A minibinder against a UBC core domain from Percomorphaceae

The binder covers one face of a helix near the amino terminus of the target, together with a neighboring strand and the loop that follows it. Leucines and a proline give this surface a nonpolar middle, while lysines and acidic residues line its edges. The target is a UBC core domain-containing protein from Percomorphaceae, and the sequence shown may be one domain of it. The binder is a helical miniprotein of 64 residues.

Target sequence: AAENDKRVLQELKMLHCNPHPFFRVFPSESDLKFWRILMQGPPDTPYKRGVFELYSQFGPDYPAKPPVVRFVTRVYHCNVNSVGRICHNIFDRNYNAHITMREILEAVYGLLIIPEPDDPLDSILAEEFLTSRETYEREAERHTEETAGKSLDDIEKVNE

Starting binder sequence: QKEREEIIKYFRKLLEQLKKEFGDNDDVKFLKWLFDIMSKNPDGFEKASKLFKYIFELILEENR

Folding the sequences together gives this model.
């Protein structure tokens, strides 16, 4: 309990004091074990014009077990399903208690840069990525324009 | 409402005293940020202030 609380606080402090240029973390006002995350789509990707909201829920077994991290904003991506679940080895076979939240969020950011179609949650989009890359990227860009926020500053204003 | 303002004033004084004693280090900056978030909670201020006090003490332990 106290060790779990201390670890979550340490992770939050590290991200606050050394902010990442492409995402920001907002703890719940009454529950430090629930974080809202705003992530800027990476440059030179179909997501570049979007800001995506995610959440992180820390369970009682954190850090022995990873937090649940999911997209709230719908994203056109072969490793993310319709309810925002994310497929990445950092959440299972490569997870260990020393992995930081910065590393976890950087891994998610990295999926937006380089999808992993060989380990998909959406096999139709994975096939499209492998066989019709231009179509995948065009639809991802269109989807981003329709579903994601436009600016980190604008979203922060609404949520303040 | 008057009590809420007194509690906020008290914690602000504590944070300024910490800044004077330890400088504007990462822990002081972090505590100030958390306090600003928690002090804006209109419906759960009592719960938020207890959480802030707990966090404040936890971070002070780490600095000693």
């Amino acid at each position: 309990a106290a060790e779990n609380d201390k670890r979550v606080l340490q992770e939050l402090k590290m991200l606050h004091c050394n902010p990442h240029p492409f995402f920001r973390v907002f703890p719940s006002e009454s529950d430090l074990k629930f974080w809202r995350i705003l992530m800027q789509g990476p440059p030179d990707t179909p997501y570049k014009r979007g800001v995506f909201e995610l959440y992180s829920q820390f369970g009682p077994d954190y850090p022995a077990k990873p937090p649940v991290v999911r997209f709230v904003t719908r994203v056109y991506h072969c490793n993310v399903n319709s309810v925002g679940r994310i497929c990445h080895n950092i959440f299972d076979r490569n997870y260990n208690a020393h992995i930081t939240m910065r590393e976890i969020l950087e891994a998610v950011y990295g999926l937006l840069i380089i999808p992993e179609p060989d380990d998909p949650l959406d096999s139709i989009l994975a096939e499209e990525f492998l066989t019709s890359r231009e179509t995948y990227e065009r639809e991802a860009e269109r989807h981003t324009e329709e579903t994601a926020g436009k600016s980190l500053d604008d979203i922060e204003k609404v949520n303040e | 409402q008057k009590e809420r303002e007194e509690i906020i004033k008290y914690f602000r004084k504590l944070l300024e005293q910490l800044k004077k004693e330890f400088g504007d280090n990462d822990d002081v900056k972090f505590l100030k940020w958390l306090f600003d978030i928690m002090s804006k909670n209109p419906d759960g201020f009592e719960k938020a202030s207890k959480l802030f006090k707990y966090i404040f003490e936890l971070i002070l332990e780490e600095n000693r």

In the starting design, the binder's second helix lays Phe30 and Trp33 across the target's Leu9, Leu12, Lys13, His16 and Pro27. Its third helix runs from the target's loop at Ser30 to the helical residues Asp5 and Lys6. All structures and binding outcomes here are computational estimates, and none has been measured. Every replacement is made in the binder, and the starting design serves as the first running best.

1. What p.Asp27Asn does to predicted binding is leave it about as it is. The binder's Asp27, in the second helix, forms a salt bridge with the target's Lys13. Asparagine keeps the shape but removes the negative charge that complements the lysine. The variant has no reliable pose, so the tie is weak evidence that the bridge can be spared. Asp27 stays.

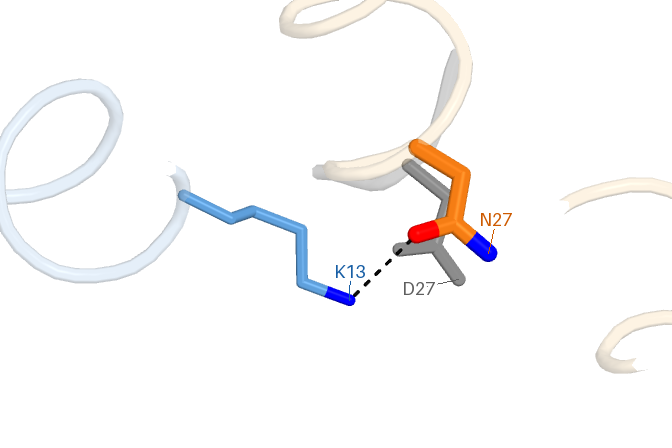
The p.Asp27Asn replacement beside the target's Lys13, with the old side chain in gray, the new one in orange and the target's residues in blue. Only one of the repeated predictions is pictured each time, with dashes for its possible hydrogen bonds; the text goes by what most predictions agree on, which may be fewer bonds.

2. One would expect the p.Ile55Gly variant, compared with the running best, to bind the target about as tightly. Ile55, in the binder's third helix, rests against the target's Leu9. Glycine removes that nonpolar side chain and generally makes a helix less stable, so the contacts do not explain the tie. This variant's placement is also uncertain, and Ile55 is retained.

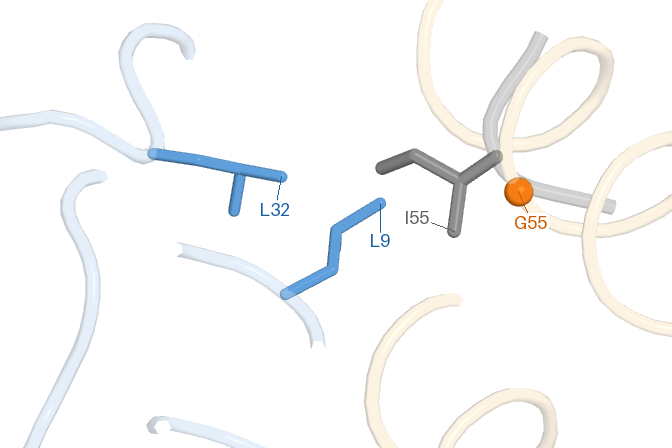
The p.Ile55Gly variant laid onto the earlier design's pose, near the target's Leu9 and Leu32.

3. The p.Asn41Ala variant shows far better predicted binding. Asn41 sits in the loop between the binder's second and third helices and lies against the target's Glu29, which the smaller alanine only grazes. The gain therefore comes with less contact at this spot. Perhaps the amide crowds the glutamate or is partly shielded from water without a hydrogen bond in return, and a methyl group relieves that cost. This variant becomes the running best.

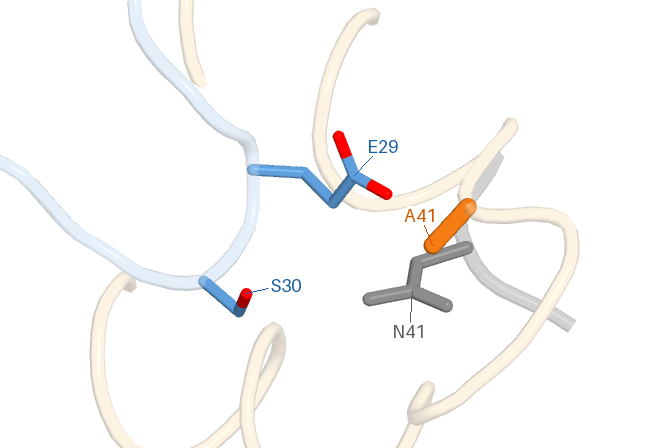
The p.Asn41Ala replacement near the target's Glu29 and Ser30.

4. At first pass, p.Trp33Phe + p.Ala48Asp seems to hurt predicted binding severely. The binder's Trp33 covers the target's Leu12, His16 and Pro27, and Ala48, in the third helix, touches the target's Glu29. The variant cannot be placed with confidence. Phenylalanine offers a smaller aromatic surface, and aspartate would bring a negative charge close to a glutamate. Either could contribute, and neither replacement is kept.

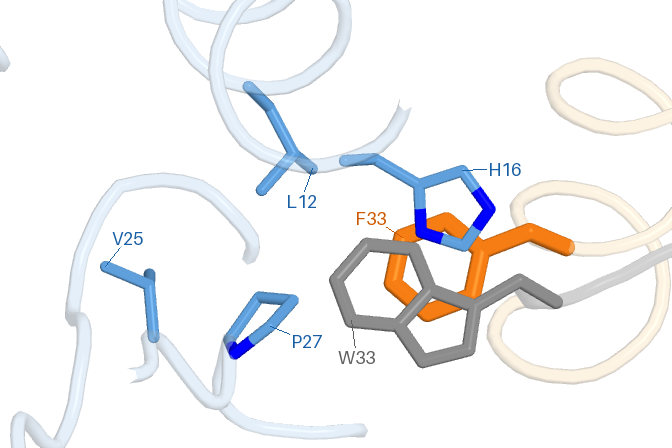
The p.Trp33Phe replacement with the target's Leu12, His16, Val25 and Pro27.

5. Taken together, p.Phe30Val + p.Pro42Glu appear to favor binding in the model. The binder's Phe30 spans the target's Leu9, Leu12, Lys13 and His16, whereas valine reaches only Lys13. Loop position 42 just brushes the target's Glu29, whether it holds proline or glutamate. New contacts arise elsewhere, as the binder's Asp26, Lys29 and Ile59 meet the target's Lys13, Cys17 and Leu9, respectively. Removing the large ring may let both binder helices settle against the target's helix, although losing the proline could also alter the loop. The pair enters the running best.

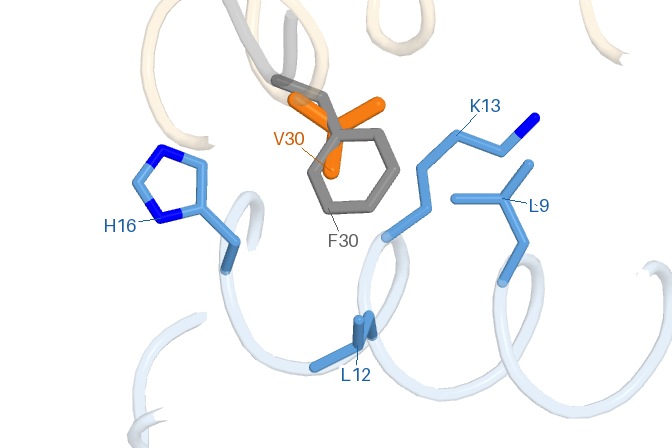
The p.Phe30Val replacement with the target's Leu9, Leu12, Lys13 and His16.

6. The pair p.Val30Phe + p.Leu51Asn is likely a setback for predicted binding. The restored ring regains its broad contact with the target's helix and the binder's Leu58 reaches the target's Leu9, but the contacts just gained by the binder's Asp26, Lys29 and Ile59 disappear. In the third helix, Leu51 lies along the target's Ser30, Asp31 and Leu32. Asparagine keeps Ser30 and forms a hydrogen bond to the backbone of the target's Glu29, yet gives up the other two. One polar bond may be poor payment for the lost packing, though the two replacements cannot be judged separately. Both are dropped.

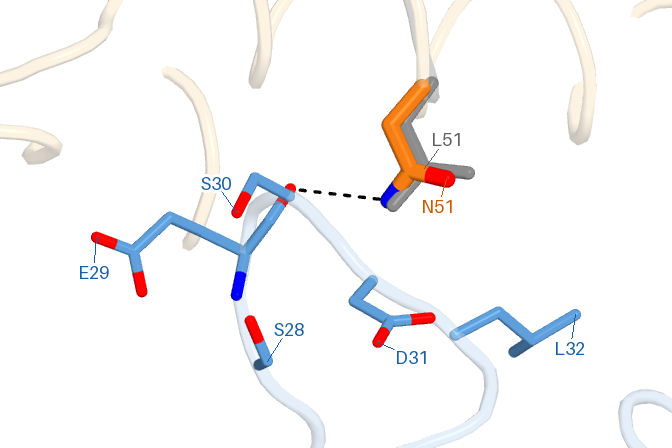
The p.Leu51Asn replacement beside the target's loop from Ser28 to Leu32.

7. What p.Ile55Leu does to modelled binding is leave it essentially unchanged. In the running best, the binder's Ile55 touches both Leu9 and Leu32 of the target. Leucine, equally nonpolar but branched differently, keeps only Leu32. Together with the uncertain glycine result, this suggests that the exact shape at this position matters little. Ile55 remains.

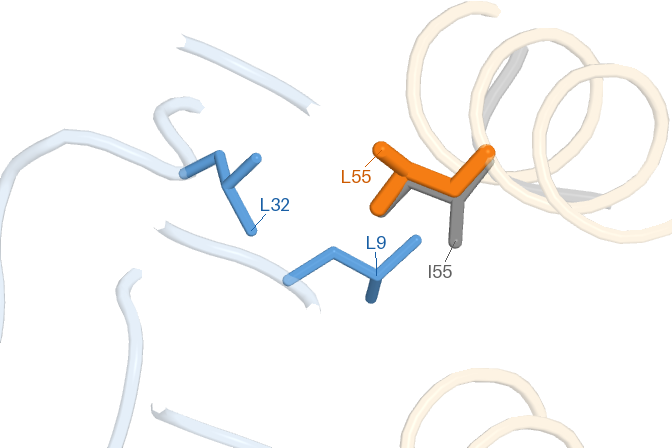
The p.Ile55Leu replacement with the target's Leu9 and Leu32.

8. One would expect the p.Asp27His + p.Leu58Ser variant to bind far more weakly than the running best. Histidine removes the negative charge that the binder's Asp27 offers to the target's Lys13. Serine is short and polar, whereas the binder's Leu58 provides a nonpolar surface against the target's Lys6. No dependable pose emerges. Since asparagine at position 27 shows no clear cost, lost charge alone is a doubtful explanation, and the bulk of histidine or the loss of leucine may matter more. Neither replacement is carried forward.

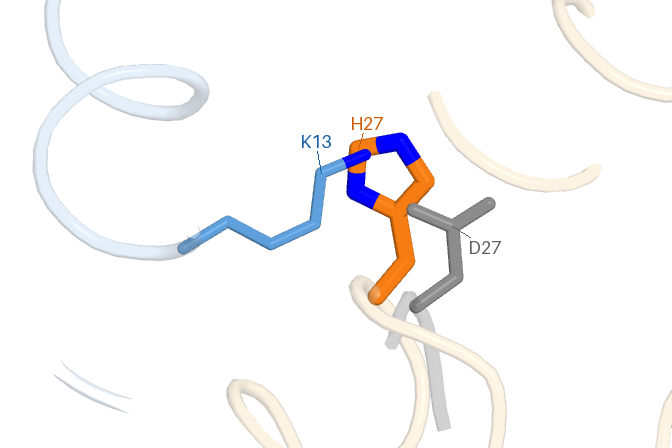
The p.Asp27His replacement near the target's Lys13, with the variant laid onto the earlier design's pose.

9. The p.Asp43Glu variant shows practically unchanged predicted binding. Asp43, in the binder's loop, scarcely reaches the target's Glu29, while the variant makes a backbone hydrogen bond to that residue. A bond at an exposed edge competes with water and often yields little, which may be the case here. The running best keeps Asp43.

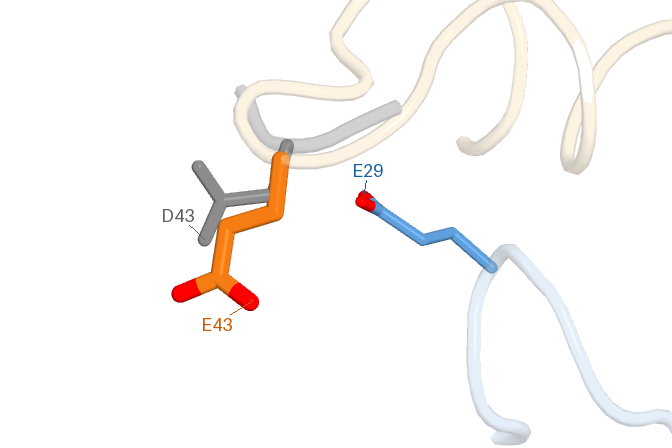
The p.Asp43Glu replacement beside the target's Glu29.

10. A first look at p.Asp26Asn finds it roughly neutral for computed binding. Position 26, in the binder's second helix, lies against the target's Lys13 and Cys17 with either side chain. Aspartate and asparagine are nearly the same size, so the tie suggests that fit counts for more than charge here. Asp26 is left in place.

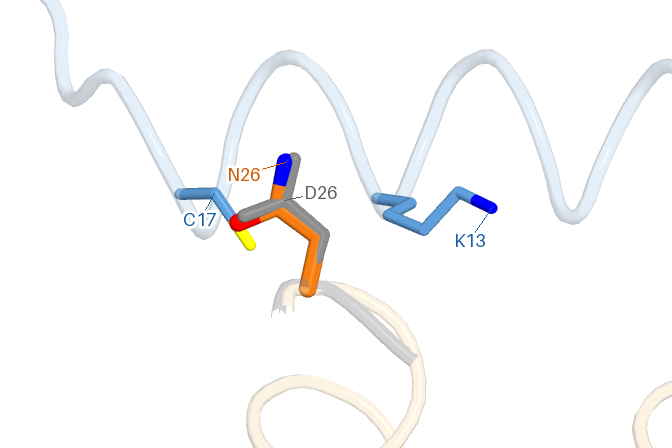
The p.Asp26Asn replacement with the target's Lys13 and Cys17.

11. As a pair, p.Trp33Leu + p.Tyr54Lys appear to disfavor predicted binding. Leucine at binder position 33 keeps the target's Leu12, His16 and Pro27 but loses Val25, which tryptophan reaches. In the third helix, Tyr54 both rests on the target's Asp5 and forms a hydrogen bond with it, and lysine exchanges these for a salt bridge. The binder's Ala41 also loses touch with the target's Glu29. A flexible, exposed ion pair may not make up for the removal of two aromatic side chains. The pair is set aside.

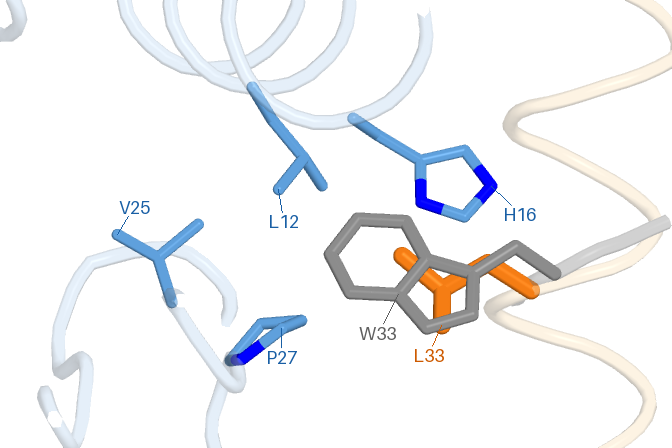
The p.Trp33Leu replacement with the target's Leu12, His16, Val25 and Pro27.

12. The pair p.Trp33Phe + p.Leu58Met is likely an improvement in predicted binding. Phenylalanine at binder position 33 keeps the target's His16 and Pro27, releases Leu12 and Val25, and gains Phe26 on the strand. The binder's Val30 picks up the target's Leu12. Methionine at position 58, longer and more flexible than leucine, touches the target's Asp5 as well as Lys6. Either replacement may supply the gain, and both join the running best. Phe33 is evidently acceptable here, which casts suspicion on Asp48 in trial 4, although the surrounding sequence has changed since then.

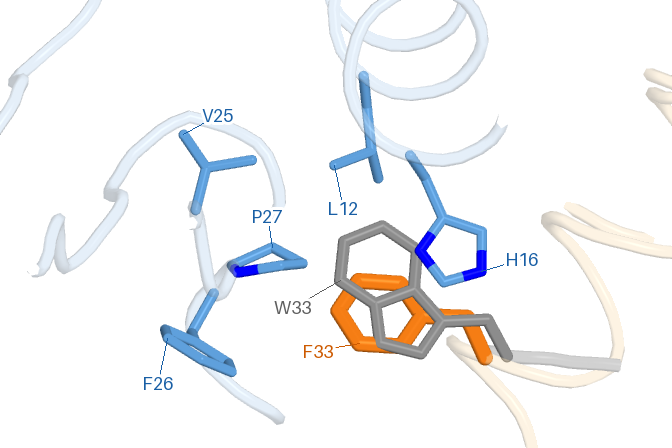
The p.Trp33Phe replacement with the target's Leu12, His16, Val25, Phe26 and Pro27.

13. What p.Val30Phe + p.Ile37Phe does to predicted binding is weaken it greatly. The binder's Val30 now fits against the target's Leu9, Leu12 and Lys13, and Ile37, farther along the second helix, meets the target's Pro27 and Glu29. Two more rings on the same helical face as Phe33 may be too bulky for this surface, but the variant has no trustworthy pose to confirm it. Val30 and Ile37 stay.

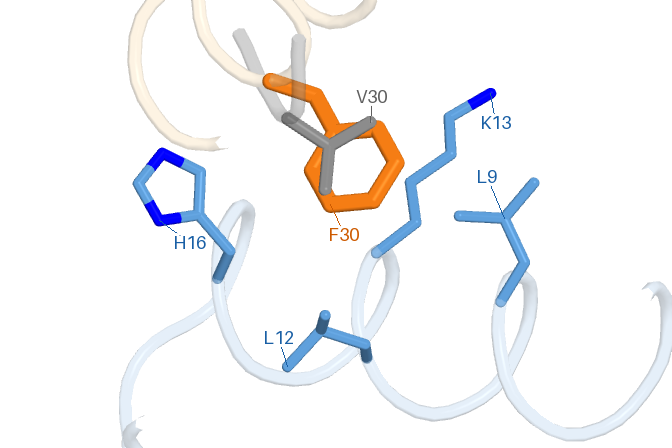
The p.Val30Phe replacement with the target's Leu9, Leu12, Lys13 and His16.

14. One would expect the p.Asp26Asn + p.Glu62Gln variant to bind much more weakly than the running best. The contacts do not account for this: binder position 26 still meets the target's Lys13 and Cys17, and position 62, near the end of the third helix, still only skims the target's Lys6. Each replacement removes a negative charge near a lysine, so weaker electrostatic attraction is plausible. The neutral result for p.Asp26Asn alone, on an earlier design, points toward p.Glu62Gln or the combined loss of charge. Both acidic residues are retained.

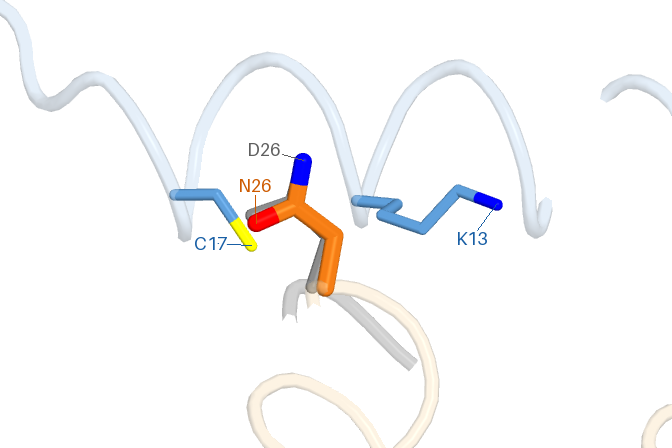
The p.Asp26Asn replacement beside the target's Lys13 and Cys17.

15. The p.Ile37Phe + p.Tyr54Leu variant shows far poorer predicted binding. The first replacement puts a ring where the binder's Ile37 fits against the target's Pro27 and Glu29. The second removes the tyrosine whose hydroxyl suits the target's Asp5, leaving a side chain that cannot form such a hydrogen bond. The pose is again unreliable. Both Phe37 and the loss of Tyr54 occur in earlier unfavorable pairs, so neither can be singled out, and neither is adopted.

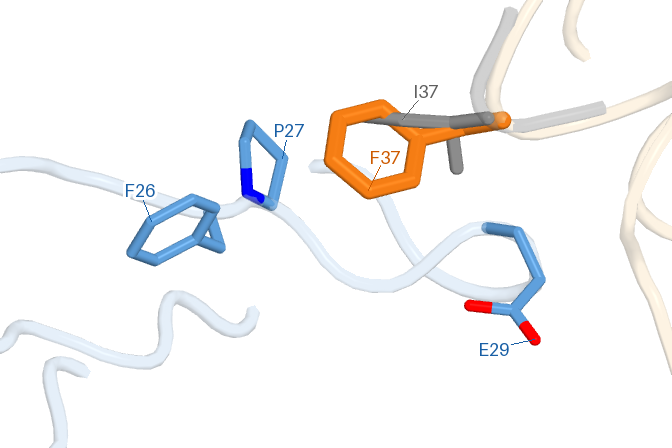
The p.Ile37Phe replacement with the target's Phe26, Pro27 and Glu29.

16. On a quick reading, p.Val30Phe + p.Leu34Phe seems to hurt modelled binding badly. Both rings reach more of the target: the binder's Phe30 adds His16, and Phe34 extends from Leu12 to Leu9, Pro27 and Leu32. The binder's Asp43 gains a backbone hydrogen bond to the target's Glu29, and Met58 reaches the target's Leu9. However, the binder's Lys29, Phe33 and Ala41 lose the target's Cys17, Phe26 and Glu29, respectively. Added bulk in the middle may prop the binder away from its outer contacts. The running best is unchanged.

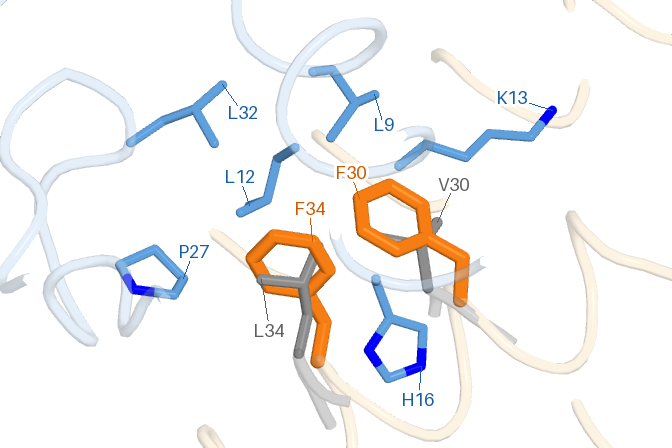
The p.Val30Phe + p.Leu34Phe replacements with the target's Leu9, Leu12, Lys13, His16, Pro27 and Leu32.

17. Taken together, p.Asp26Glu + p.Phe33Leu appear to disfavor computed binding. The longer glutamate at binder position 26 keeps the target's Cys17 but loses Lys13. Leucine at position 33 touches the target's Leu12 and His16, abandoning Phe26 and Pro27 on the strand. The binder's Leu34 and Ile55 also lose the target's Leu12 and Leu32, respectively. As in trial 11, a flat ring may bridge helix and strand better than leucine does, though a second replacement again clouds the comparison. Neither is kept.

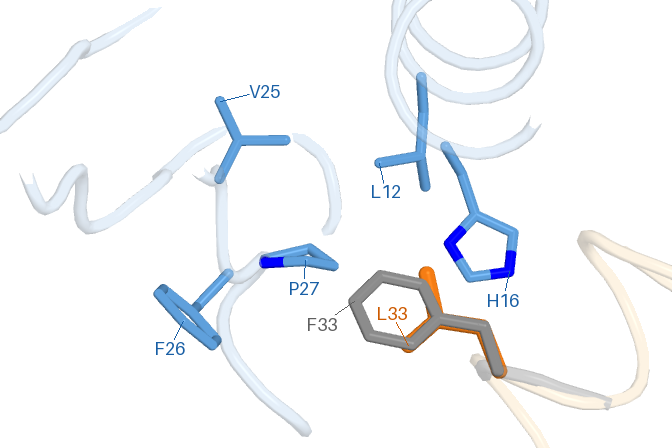
The p.Phe33Leu replacement with the target's Leu12, His16, Val25, Phe26 and Pro27.

The best design overall comes from trial 12 and carries p.Phe30Val + p.Trp33Phe + p.Asn41Ala + p.Pro42Glu + p.Leu58Met. It is predicted to bind far better than the starting design, and its interface is modelled with confidence.

Final binder sequence: QKEREEIIKYFRKLLEQLKKEFGDNDDVKVLKFLFDIMSKAEDGFEKASKLFKYIFEMILEENR

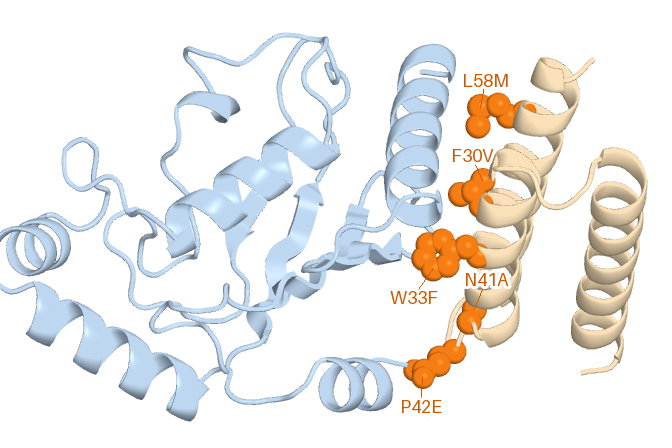
The final complex, with the target in pale blue, the binder in pale orange and the side chains that differ from the start as orange spheres.

The predictions favor a binder that covers the target's nonpolar middle with side chains of moderate size. The binder's Val30, Leu34, Ile55 and Ile59 share the target's Leu9 and Leu12, while an aromatic ring at position 33 links the target's His16 to the strand at Phe26 and Pro27. Along the target's loop, the favored side chains are aliphatic: Ile37, Ala41 and Ala48 face Glu29, and Leu51 covers Ser30 to Leu32. Alanine at 41 is the only gain traced to a single replacement. Around the target's Asp5 and Lys6, the favored arrangement has Tyr54 for packing and a hydrogen bond, Met58 for reach, and Glu62 nearby. The binder's Asp26 and Asp27 face the target's Lys13, though neither charge is shown to be essential.

The predictions disfavor variants with phenylalanine at binder positions 30, 34 or 37, leucine at 33, aspartate at 48, polar side chains at 51 or 58, no tyrosine at 54, or neutral residues at both 26 and 62. These cautions all rest on paired replacements and are correspondingly tentative. Across the modelled interface, an even fit of both binder helices appears to count for more than the reach of any one large side chain.